# Fitting a minibinder to a bacterial UspA domain

The target is a bacterial UspA domain-containing protein: MSSLLVGVDNSSSSRRAVAFAARLASESGASLRIVHVIPWSPYSFSTPAENEHRSASKQMEIAAADQQIMQPALAATQEFTVTPTTTIVHGNPAETLASMAERLEGAHIIVGRTGDSKFKQVIFGSTPSKLIQISSTPVTVIP

We start from this 88-residue minibinder: SKSSFSKKETKDFILKVVRPEEKKVDIEKLKKFSLEELRKASPLVFGYGYAYFNDPEEEKEHFVDKFVKHIEYLQKSGQLEKFLKALQ

Co-folded model of the target and the binder:
């Protein structure tokens, strides 16, 4: 069984990636999972008190990502015959997507070429750049 | 019901799963905790991370990966003892 894993953010290329993935899932019968990863690094120190304080903030970040990123992504799939599942997590975007894909048989990662970058001159975002270095599954990058 | 472990419970959790001589996490011991217990431990260890997963086993695997990476980072960076003292 094929699984399409779409990494999304609040960018136009990301929305095109969702539409591409939804069409492909509809045509192939593959499952579609839409994933947003809120950046967080396991490789940094913070105290238990700092972690506890941020816990409420992290919950609010997930709620905001659902409203601002996930709901519009889901809307982009409505013209296709698909029943996507959604996941919002904290982590390293590329590592999280690659790890999720490794646990799925026949997984295929789809992402936009550029993300929600503050640098308008960015040609190729950090998530797809890292994914092509670390992924053991196919990666499609949508301009 | 309680949404997170206390400082003592969090310290006990970490001590049960570390292998300090190897600077590793004992993944088999970590997997013996339930998803609910992992959710309760996460706020103090690395901050609460709610996840929308359709499959609880998948969410558990996601938490296990986070705990392994972060606790091993603390061990290898020499910061675990400092972290545990902050749990007292």
């Amino acid at each position: 069984m094929s699984s399409l894993l779409v990494g999304v953010d609040n960018s136009s290329s990301s929305r095109r990636a969702v539409a591409f993935a939804a069409r492909l899932a509809s045509e192939s019968g593959a499952s579609l999972r839409i994933v947003h990863v809120i950046p967080w690094s396991p490789y940094s120190f913070s105290t238990p008190a700092e972690n506890e304080h941020r816990s409420a903030s992290k919950q609010m970040e997930i709620a905001a990502a659902d409203q601002q990123i996930m709901q519009p992504a889901l809307a982009a799939t409505q013209e296709f015959t698909v029943t996507p599942t959604t996941t919002i997590v904290h982590g390293n975007p590329a590592e999280t997507l690659a790890s999720m894909a490794e646990r799925l048989e026949g997984a295929h990662i789809i992402v936009g070429r550029t993300g929600d970058s503050k640098f308008k001159q960015v040609i190729f975002g950090s998530t797809p750049s890292k994914l092509i270095q670390i992924s053991s599954t196919p990666v499609t990058v949508i301009p | 019901s309680k949404s997170s472990f206390s400082k003592k419970e969090t310290k006990d959790f970490i001590l049960k799963v570390v292998r300090p001589e190897e600077k590793k996490v004992d993944i088999e011991k970590l997997k013996k905790f339930s998803l609910e217990e992992l959710r309760k431990a996460s706020p103090l260890v690395f901050g609460y991370g709610y996840a929308y997963f359709n499959d609880p086993e998948e969410e558990k695997e996601h938490f296990v990966d986070k705990f392994v990476k972060h606790i091993e980072y603390l061990q290898k960076s020499g910061q675990l003892e400092k972290f545990l003292k902050a749990l007292q």

The binder's central loop runs past target Trp40 and Lys58 to the strand carrying target Ile88 and Val89. Binder helices 3, 4 and 5 gather around the target stretch from Pro42 to Glu52.

All the structures and outcomes here are computed, not measured in an experiment. Each mutant is made from the working design, our best binder so far.

## The central loop and its neighbouring helices

Is changing phenylalanine 46 to tyrosine and glycine 49 to methionine likely to make the binder stickier?

Result: No, it is predicted to be far less sticky. Binder Phe46 originally rests against target Trp40, while binder Gly49 grazes target Ile62 and His90. The mutant cannot be placed reliably, so its contacts cannot tell us which mutation matters.

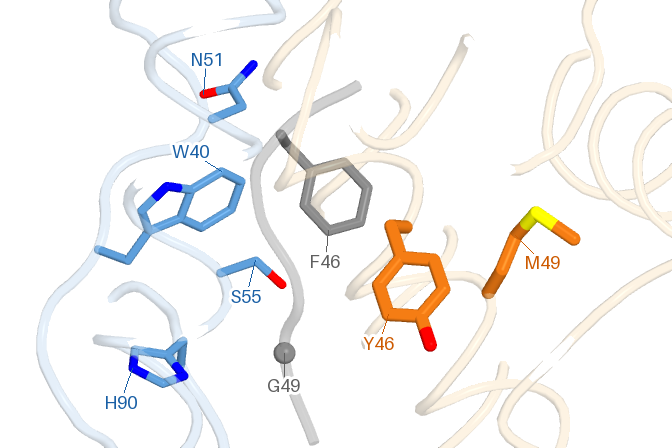
Phenylalanine 46 to tyrosine and glycine 49 to methionine on the earlier pose, with old side chains gray, new ones orange, and target Trp40, Asn51, Ser55 and His90 blue. In every panel, a dashed line is a polar contact in that particular model; the text follows the consensus of the predictions, so the two can differ.

Do proline 43 to valine and alanine 51 to serine bring a gain in affinity?

Result: Yes, predicted affinity improves, and this becomes the working design. Binder Val43 settles against target Glu52, which proline only brushed, while binder Ser51 makes only light contact. Binder Tyr48 and Asn54 gain hydrogen bonds to the backbones of target His90 and Thr86, though a salt bridge to target Glu95 goes. Removing the rigid proline may let the loop reseat, but serine could contribute too.

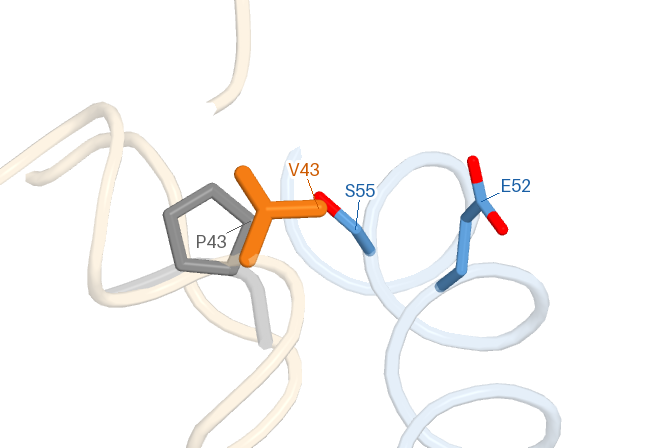
Proline 43 to valine, beside target Glu52 and Ser55.

Would phenylalanine 46 to threonine with glycine 47 to tyrosine hurt the interaction?

Result: Yes, it is predicted to hurt badly, and no dependable pose emerges. In the working design, both positions hydrogen-bond to target Lys58 through their backbones. Threonine removes the ring lying on target Trp40, and tyrosine may strain a turn that suits glycine.

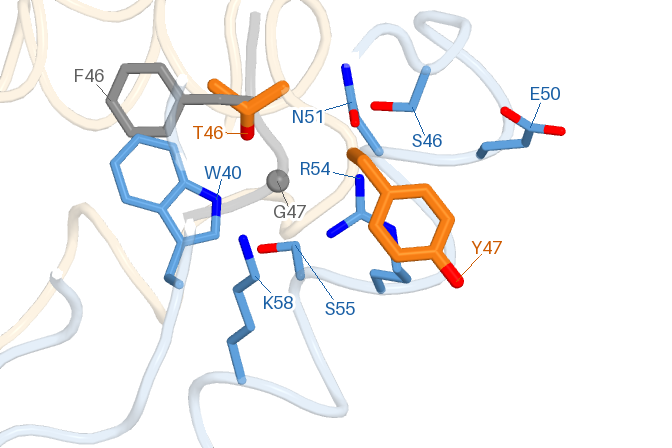
Phenylalanine 46 to threonine and glycine 47 to tyrosine on the earlier pose, near target Trp40, Asn51 and Lys58.

Might tyrosine 48 to glutamine and histidine 70 to phenylalanine make a stickier binder?

Result: No, modelled binding is far weaker, and the placement is uncertain. Binder Tyr48 and His70 had been packing against target His90 and Pro42, respectively, and hydrogen-bonding to their backbones. Glutamine lacks the ring, and phenylalanine's side chain cannot make such a bond; either loss could matter.

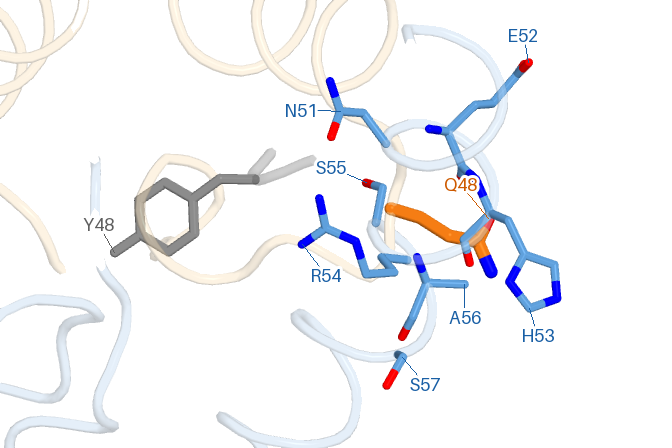
Tyrosine 48 to glutamine on the earlier pose, along target Asn51 to Ser57.

Is leucine 44 to tyrosine with histidine 70 to methionine a gain-of-affinity pair?

Result: No, computed affinity falls steeply. Binder Tyr44 keeps leucine's contacts and adds a hydrogen bond to target Glu52. Binder Met70 still touches target Pro42 but loses the bond to its backbone, and binder Lys69 slips off that proline. Histidine's polar ring may be missed, although tyrosine's bulk could also be responsible.

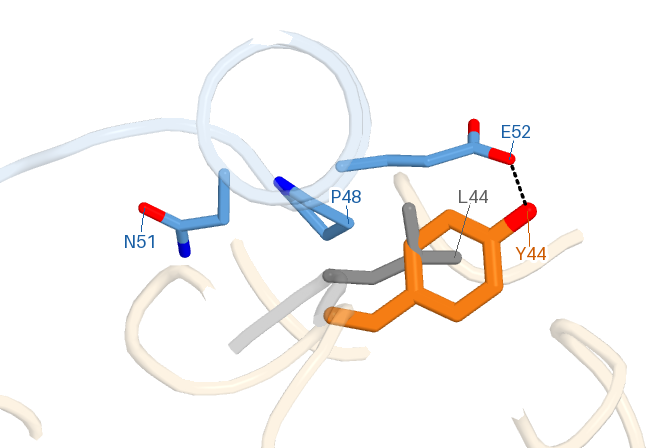
Leucine 44 to tyrosine, with target Pro48, Asn51 and Glu52.

## Along the target's strand and around its Trp40

Are phenylalanine 53 to leucine and leucine 87 to isoleucine likely to harm the interaction?

Result: No, it is predicted to stay about the same, and neither mutation is kept. Binder Leu53 gives up the ring's contact with target Thr87 and Val89, while binder Ile87 still meets target Pro48. That ring seems dispensable here.

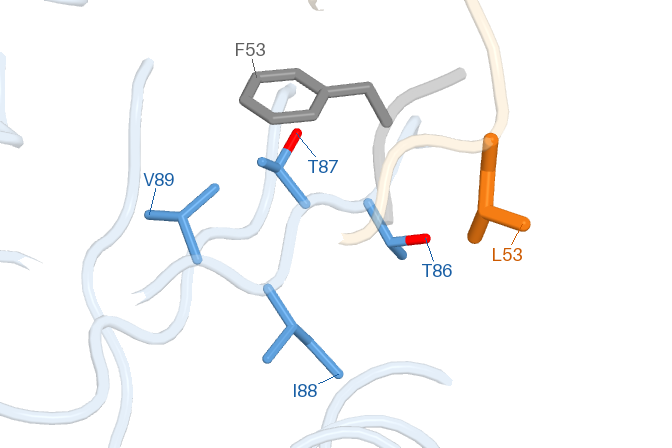
Phenylalanine 53 to leucine, beside target Thr86 to Val89.

Should histidine 62 to tryptophan and tyrosine 73 to lysine tighten the binder's hold?

Result: No, the predicted hold is weaker. Binder Trp62 leans on target Val89 more than histidine did, but binder Lys73 largely lets go of target Tyr43 and Ser44. Binder Phe46 and Lys66 also leave target Trp40, so the local gain appears outweighed.

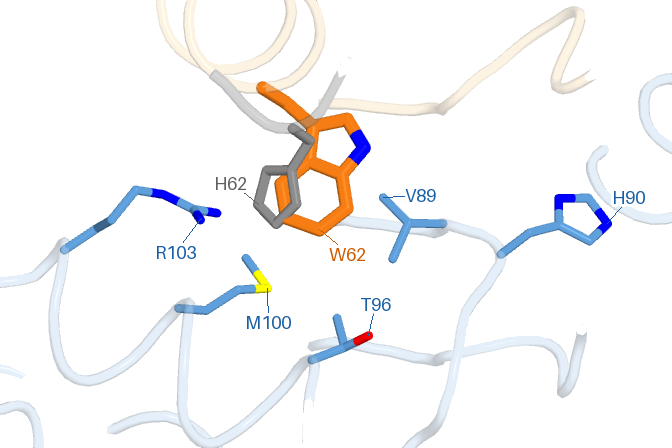
Histidine 62 to tryptophan, among target Val89, His90, Thr96, Met100 and Arg103.

Does affinity rise with glycine 47 to asparagine and tyrosine 73 to lysine?

Result: No, predicted affinity drops sharply, with no trustworthy pose to inspect. Asparagine may disturb the loop where it meets target Lys58, and lysine again removes the flat surface facing target Tyr43 and Ser44.

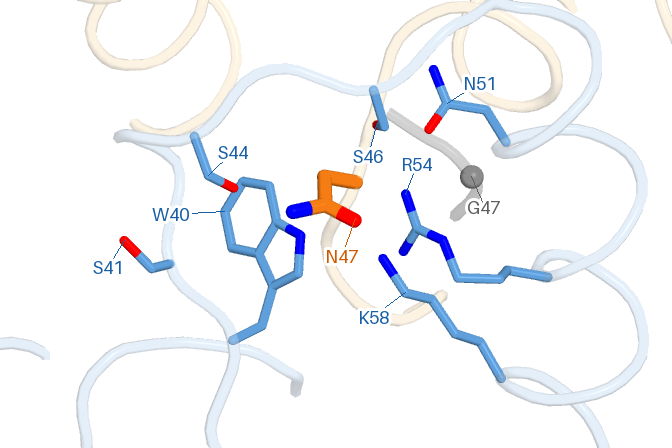
Glycine 47 to asparagine on the earlier pose, near target Trp40, Asn51, Arg54 and Lys58.

Would you expect tyrosine 50 to phenylalanine and phenylalanine 53 to methionine to hurt?

Result: No, computed binding is about unchanged, so the working design stands. Binder Phe50 loses most of tyrosine's contact with target Gln59 and Ile62. Binder Met53, flexible and hydrophobic, takes over the ring's place on target Thr87 and Val89.

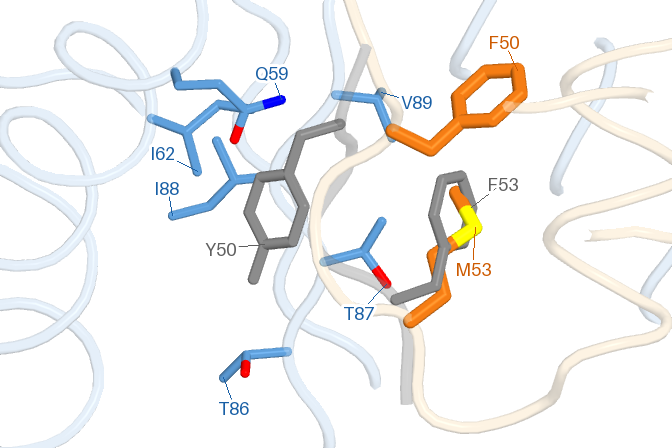
Tyrosine 50 to phenylalanine and phenylalanine 53 to methionine, with target Gln59, Ile62, Thr87 and Val89.

Will tyrosine 50 to leucine and asparagine 54 to aspartate make the binder stickier?

Result: No, the prediction is much the same, and we keep neither. Binder Leu50 only skims target Gln59 and Ile62. Binder Asp54 stays against target Thr85 but loses the bond to target Thr86's backbone, perhaps because it lacks asparagine's donor group. Neither loss looks costly.

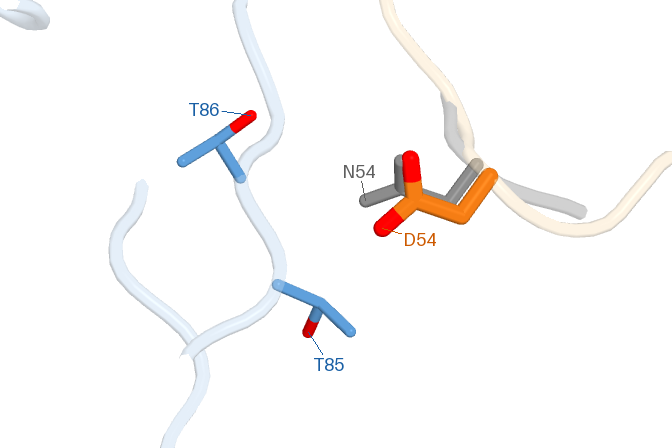
Asparagine 54 to aspartate, beside target Thr85 and Thr86.

## The target stretch from Tyr43 to Pro48

Are glycine 47 to glutamate and tyrosine 73 to aspartate gain-of-affinity mutations?

Result: No, together they greatly reduce predicted affinity. Binder Glu47 keeps the backbone bond to target Lys58 and reaches target Trp40, but binder Phe46 loses that tryptophan and binder Tyr48 leaves target His90. Short, charged binder Asp73 finds no steady partner. Lost aromatic packing is a plausible cause.

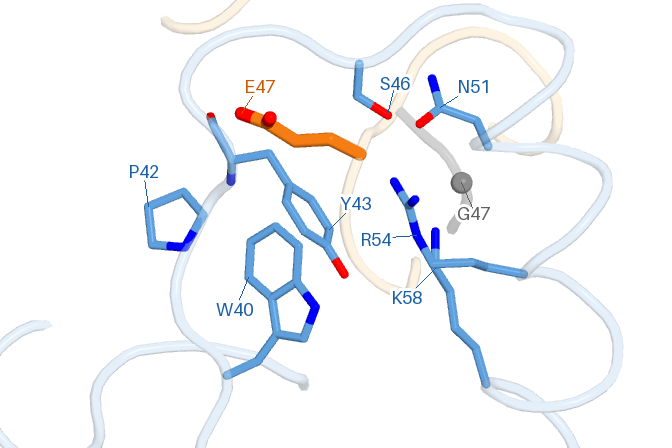
Glycine 47 to glutamate, with the old binder overlaid on the new pose, near target Trp40, Asn51 and Lys58.

Does the interaction suffer with histidine 62 to arginine and phenylalanine 83 to threonine?

Result: Yes, it is predicted to suffer greatly, and no clear binding position emerges. Binder Phe83 normally spans target Phe45, Thr47 and Pro48, a patch that threonine is probably too small to cover. Binder Arg62 may also bring unwelcome positive charge near target Arg103.

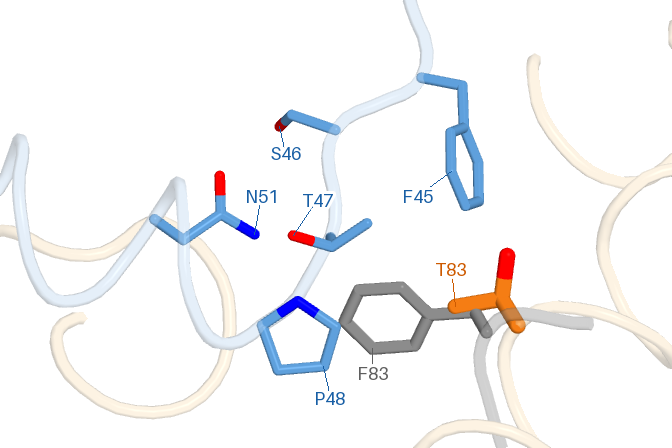
Phenylalanine 83 to threonine on the earlier pose, by target Phe45, Thr47 and Pro48.

## The strand edge at target Ile88

Could tyrosine 52 to leucine with histidine 62 to arginine give a stickier binder?

Result: No, it is modelled as far less sticky. Binder Leu52 keeps the backbone pairing with target Ile88, but its side chain shifts to target Ile62. Binder Arg62 hardly engages target Thr96 and Arg103, and binder Phe46 loses its bond to target Lys58. Both arginine mutants fare poorly, which suggests charge repulsion without proving it.

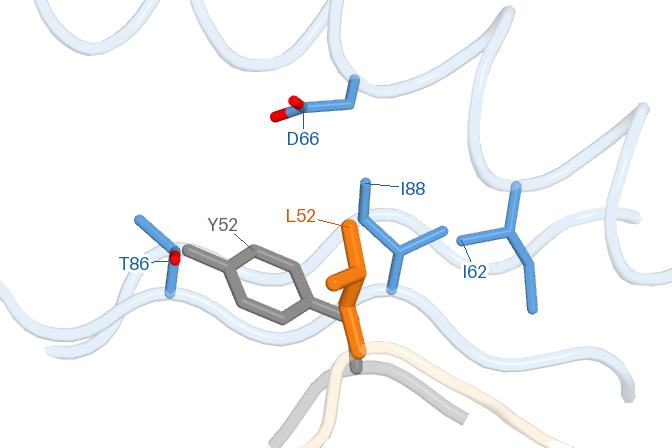
Tyrosine 52 to leucine, among target Ile62, Asp66, Thr86 and Ile88.

Do we gain affinity from tyrosine 50 to lysine and tyrosine 52 to threonine?

Result: Yes, computed affinity improves, and both mutations join the working design. Binder Thr52 keeps the backbone pairing with target Ile88 and trades ring packing for a hydroxyl bond to that same backbone. Binder Lys50 only brushes target Gln59 and Ile62.

Binder Ser51 and Phe53 now reach target Val89 and Met100, respectively, and binder His62 replaces binder Tyr48 in bonding to target His90. Threonine favors strand conformations and may seat the loop better, though its effect is not separated from lysine's.

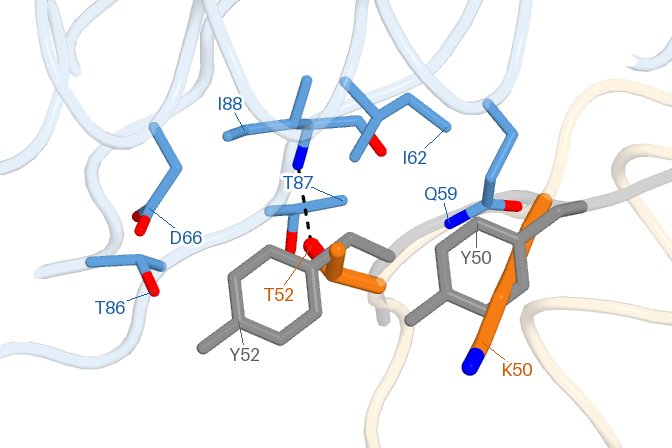
Tyrosine 50 to lysine and tyrosine 52 to threonine, with target Gln59, Ile62 and Ile88.

## The turn facing target Asn51 and Lys58

Is valine 45 to tyrosine with lysine 82 to isoleucine likely to hurt?

Result: Yes, predicted binding is much weaker, and the pose is unreliable. In the working design, binder Val45 bonds through its backbone to target Asn51, and binder Lys82 lies against target Phe45. These contacts alone do not explain the drop.

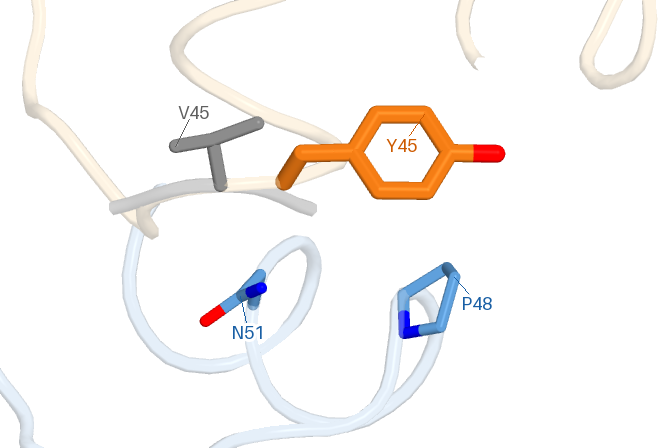
Valine 45 to tyrosine, near target Pro48 and Asn51.

Would phenylalanine 46 to tyrosine and glycine 47 to asparagine make the binder stickier?

Result: No, it is expected to be less sticky. Binder Tyr46 stays on target Trp40, but its backbone bond moves from target Lys58 to Arg54. Binder Asn47 adds bonds to target Asn51 and Ser55, while binder Tyr48 loses its own to that serine. The new bonds seem not to repay the rearrangement.

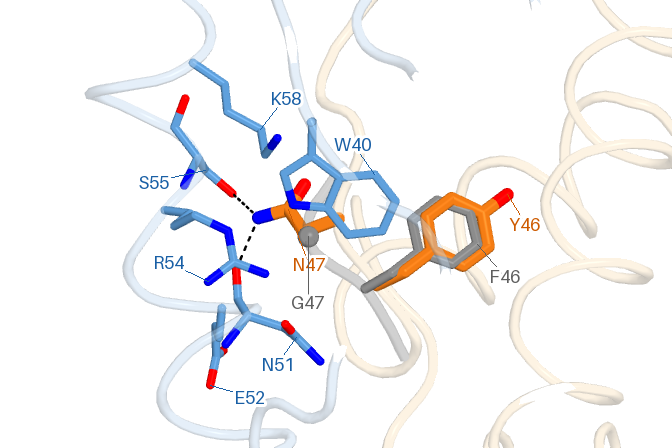
Phenylalanine 46 to tyrosine and glycine 47 to asparagine, with target Trp40, Asn51, Arg54, Ser55 and Lys58.

Is there affinity to gain from glycine 47 to asparagine and histidine 62 to isoleucine?

Result: No, predicted affinity falls. Binder Asn47 again engages target Asn51, but the loop's backbone bonds to target Lys58 and Ser55 disappear. Binder Ile62 meets target Met100 and Arg103, giving up histidine's hold on target Val89 and His90. Either exchange could account for the decline.

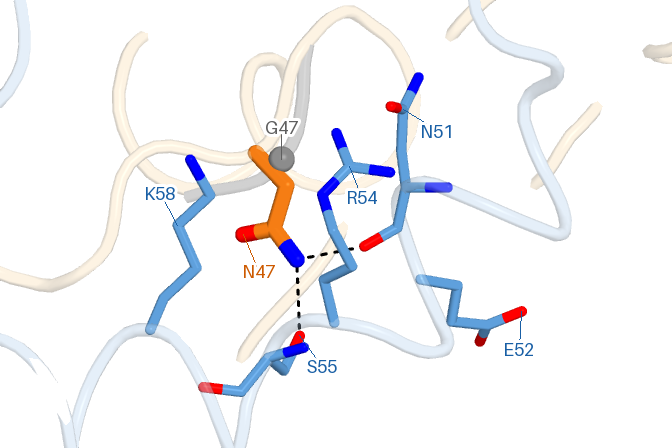
Glycine 47 to asparagine, beside target Asn51, Ser55 and Lys58.

## The whole interface

The best design carries proline 43 to valine, tyrosine 50 to lysine, alanine 51 to serine and tyrosine 52 to threonine. It is predicted to bind far better than the start.

Its sequence is: SKSSFSKKETKDFILKVVRPEEKKVDIEKLKKFSLEELRKASVLVFGYGKSTFNDPEEEKEHFVDKFVKHIEYLQKSGQLEKFLKALQ

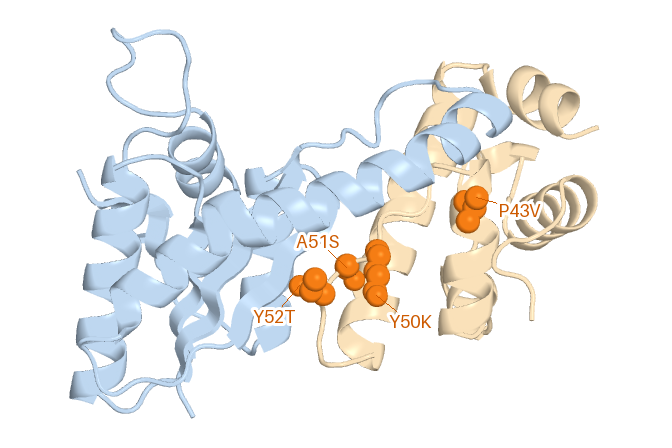
The final complex, with the target pale blue, the binder pale orange and the side chains that differ from the start as orange spheres.

So what does this target want? Every mutation comes paired with another, so our reading of single positions is an inference.

Along the target's strand, the predictions favor small hydroxyl-bearing residues at binder positions 51 and 52, with threonine bonding to the backbone of target Ile88. These succeed alongside binder Val43 and Lys50. Binder positions 50, 53, 54 and 87 appear tolerant of the replacements tried.

The predictions also favor keeping aromatic rings at binder Phe46 against target Trp40, binder Tyr73 against target Tyr43 and Ser44, and binder Phe83 against target Phe45 and Pro48. Histidines suit binder positions 62 and 70, where they hydrogen-bond to the target's backbone. Glycine suits binder position 47, in a turn whose backbone engages target Asn51, Ser55 and Lys58.

They disfavor remodelling that turn from binder Leu44 to Gly49, especially by adding a side chain at 47. They likewise disfavor replacing either histidine, or trading the rings at binder positions 46, 73 and 83 for small or charged side chains.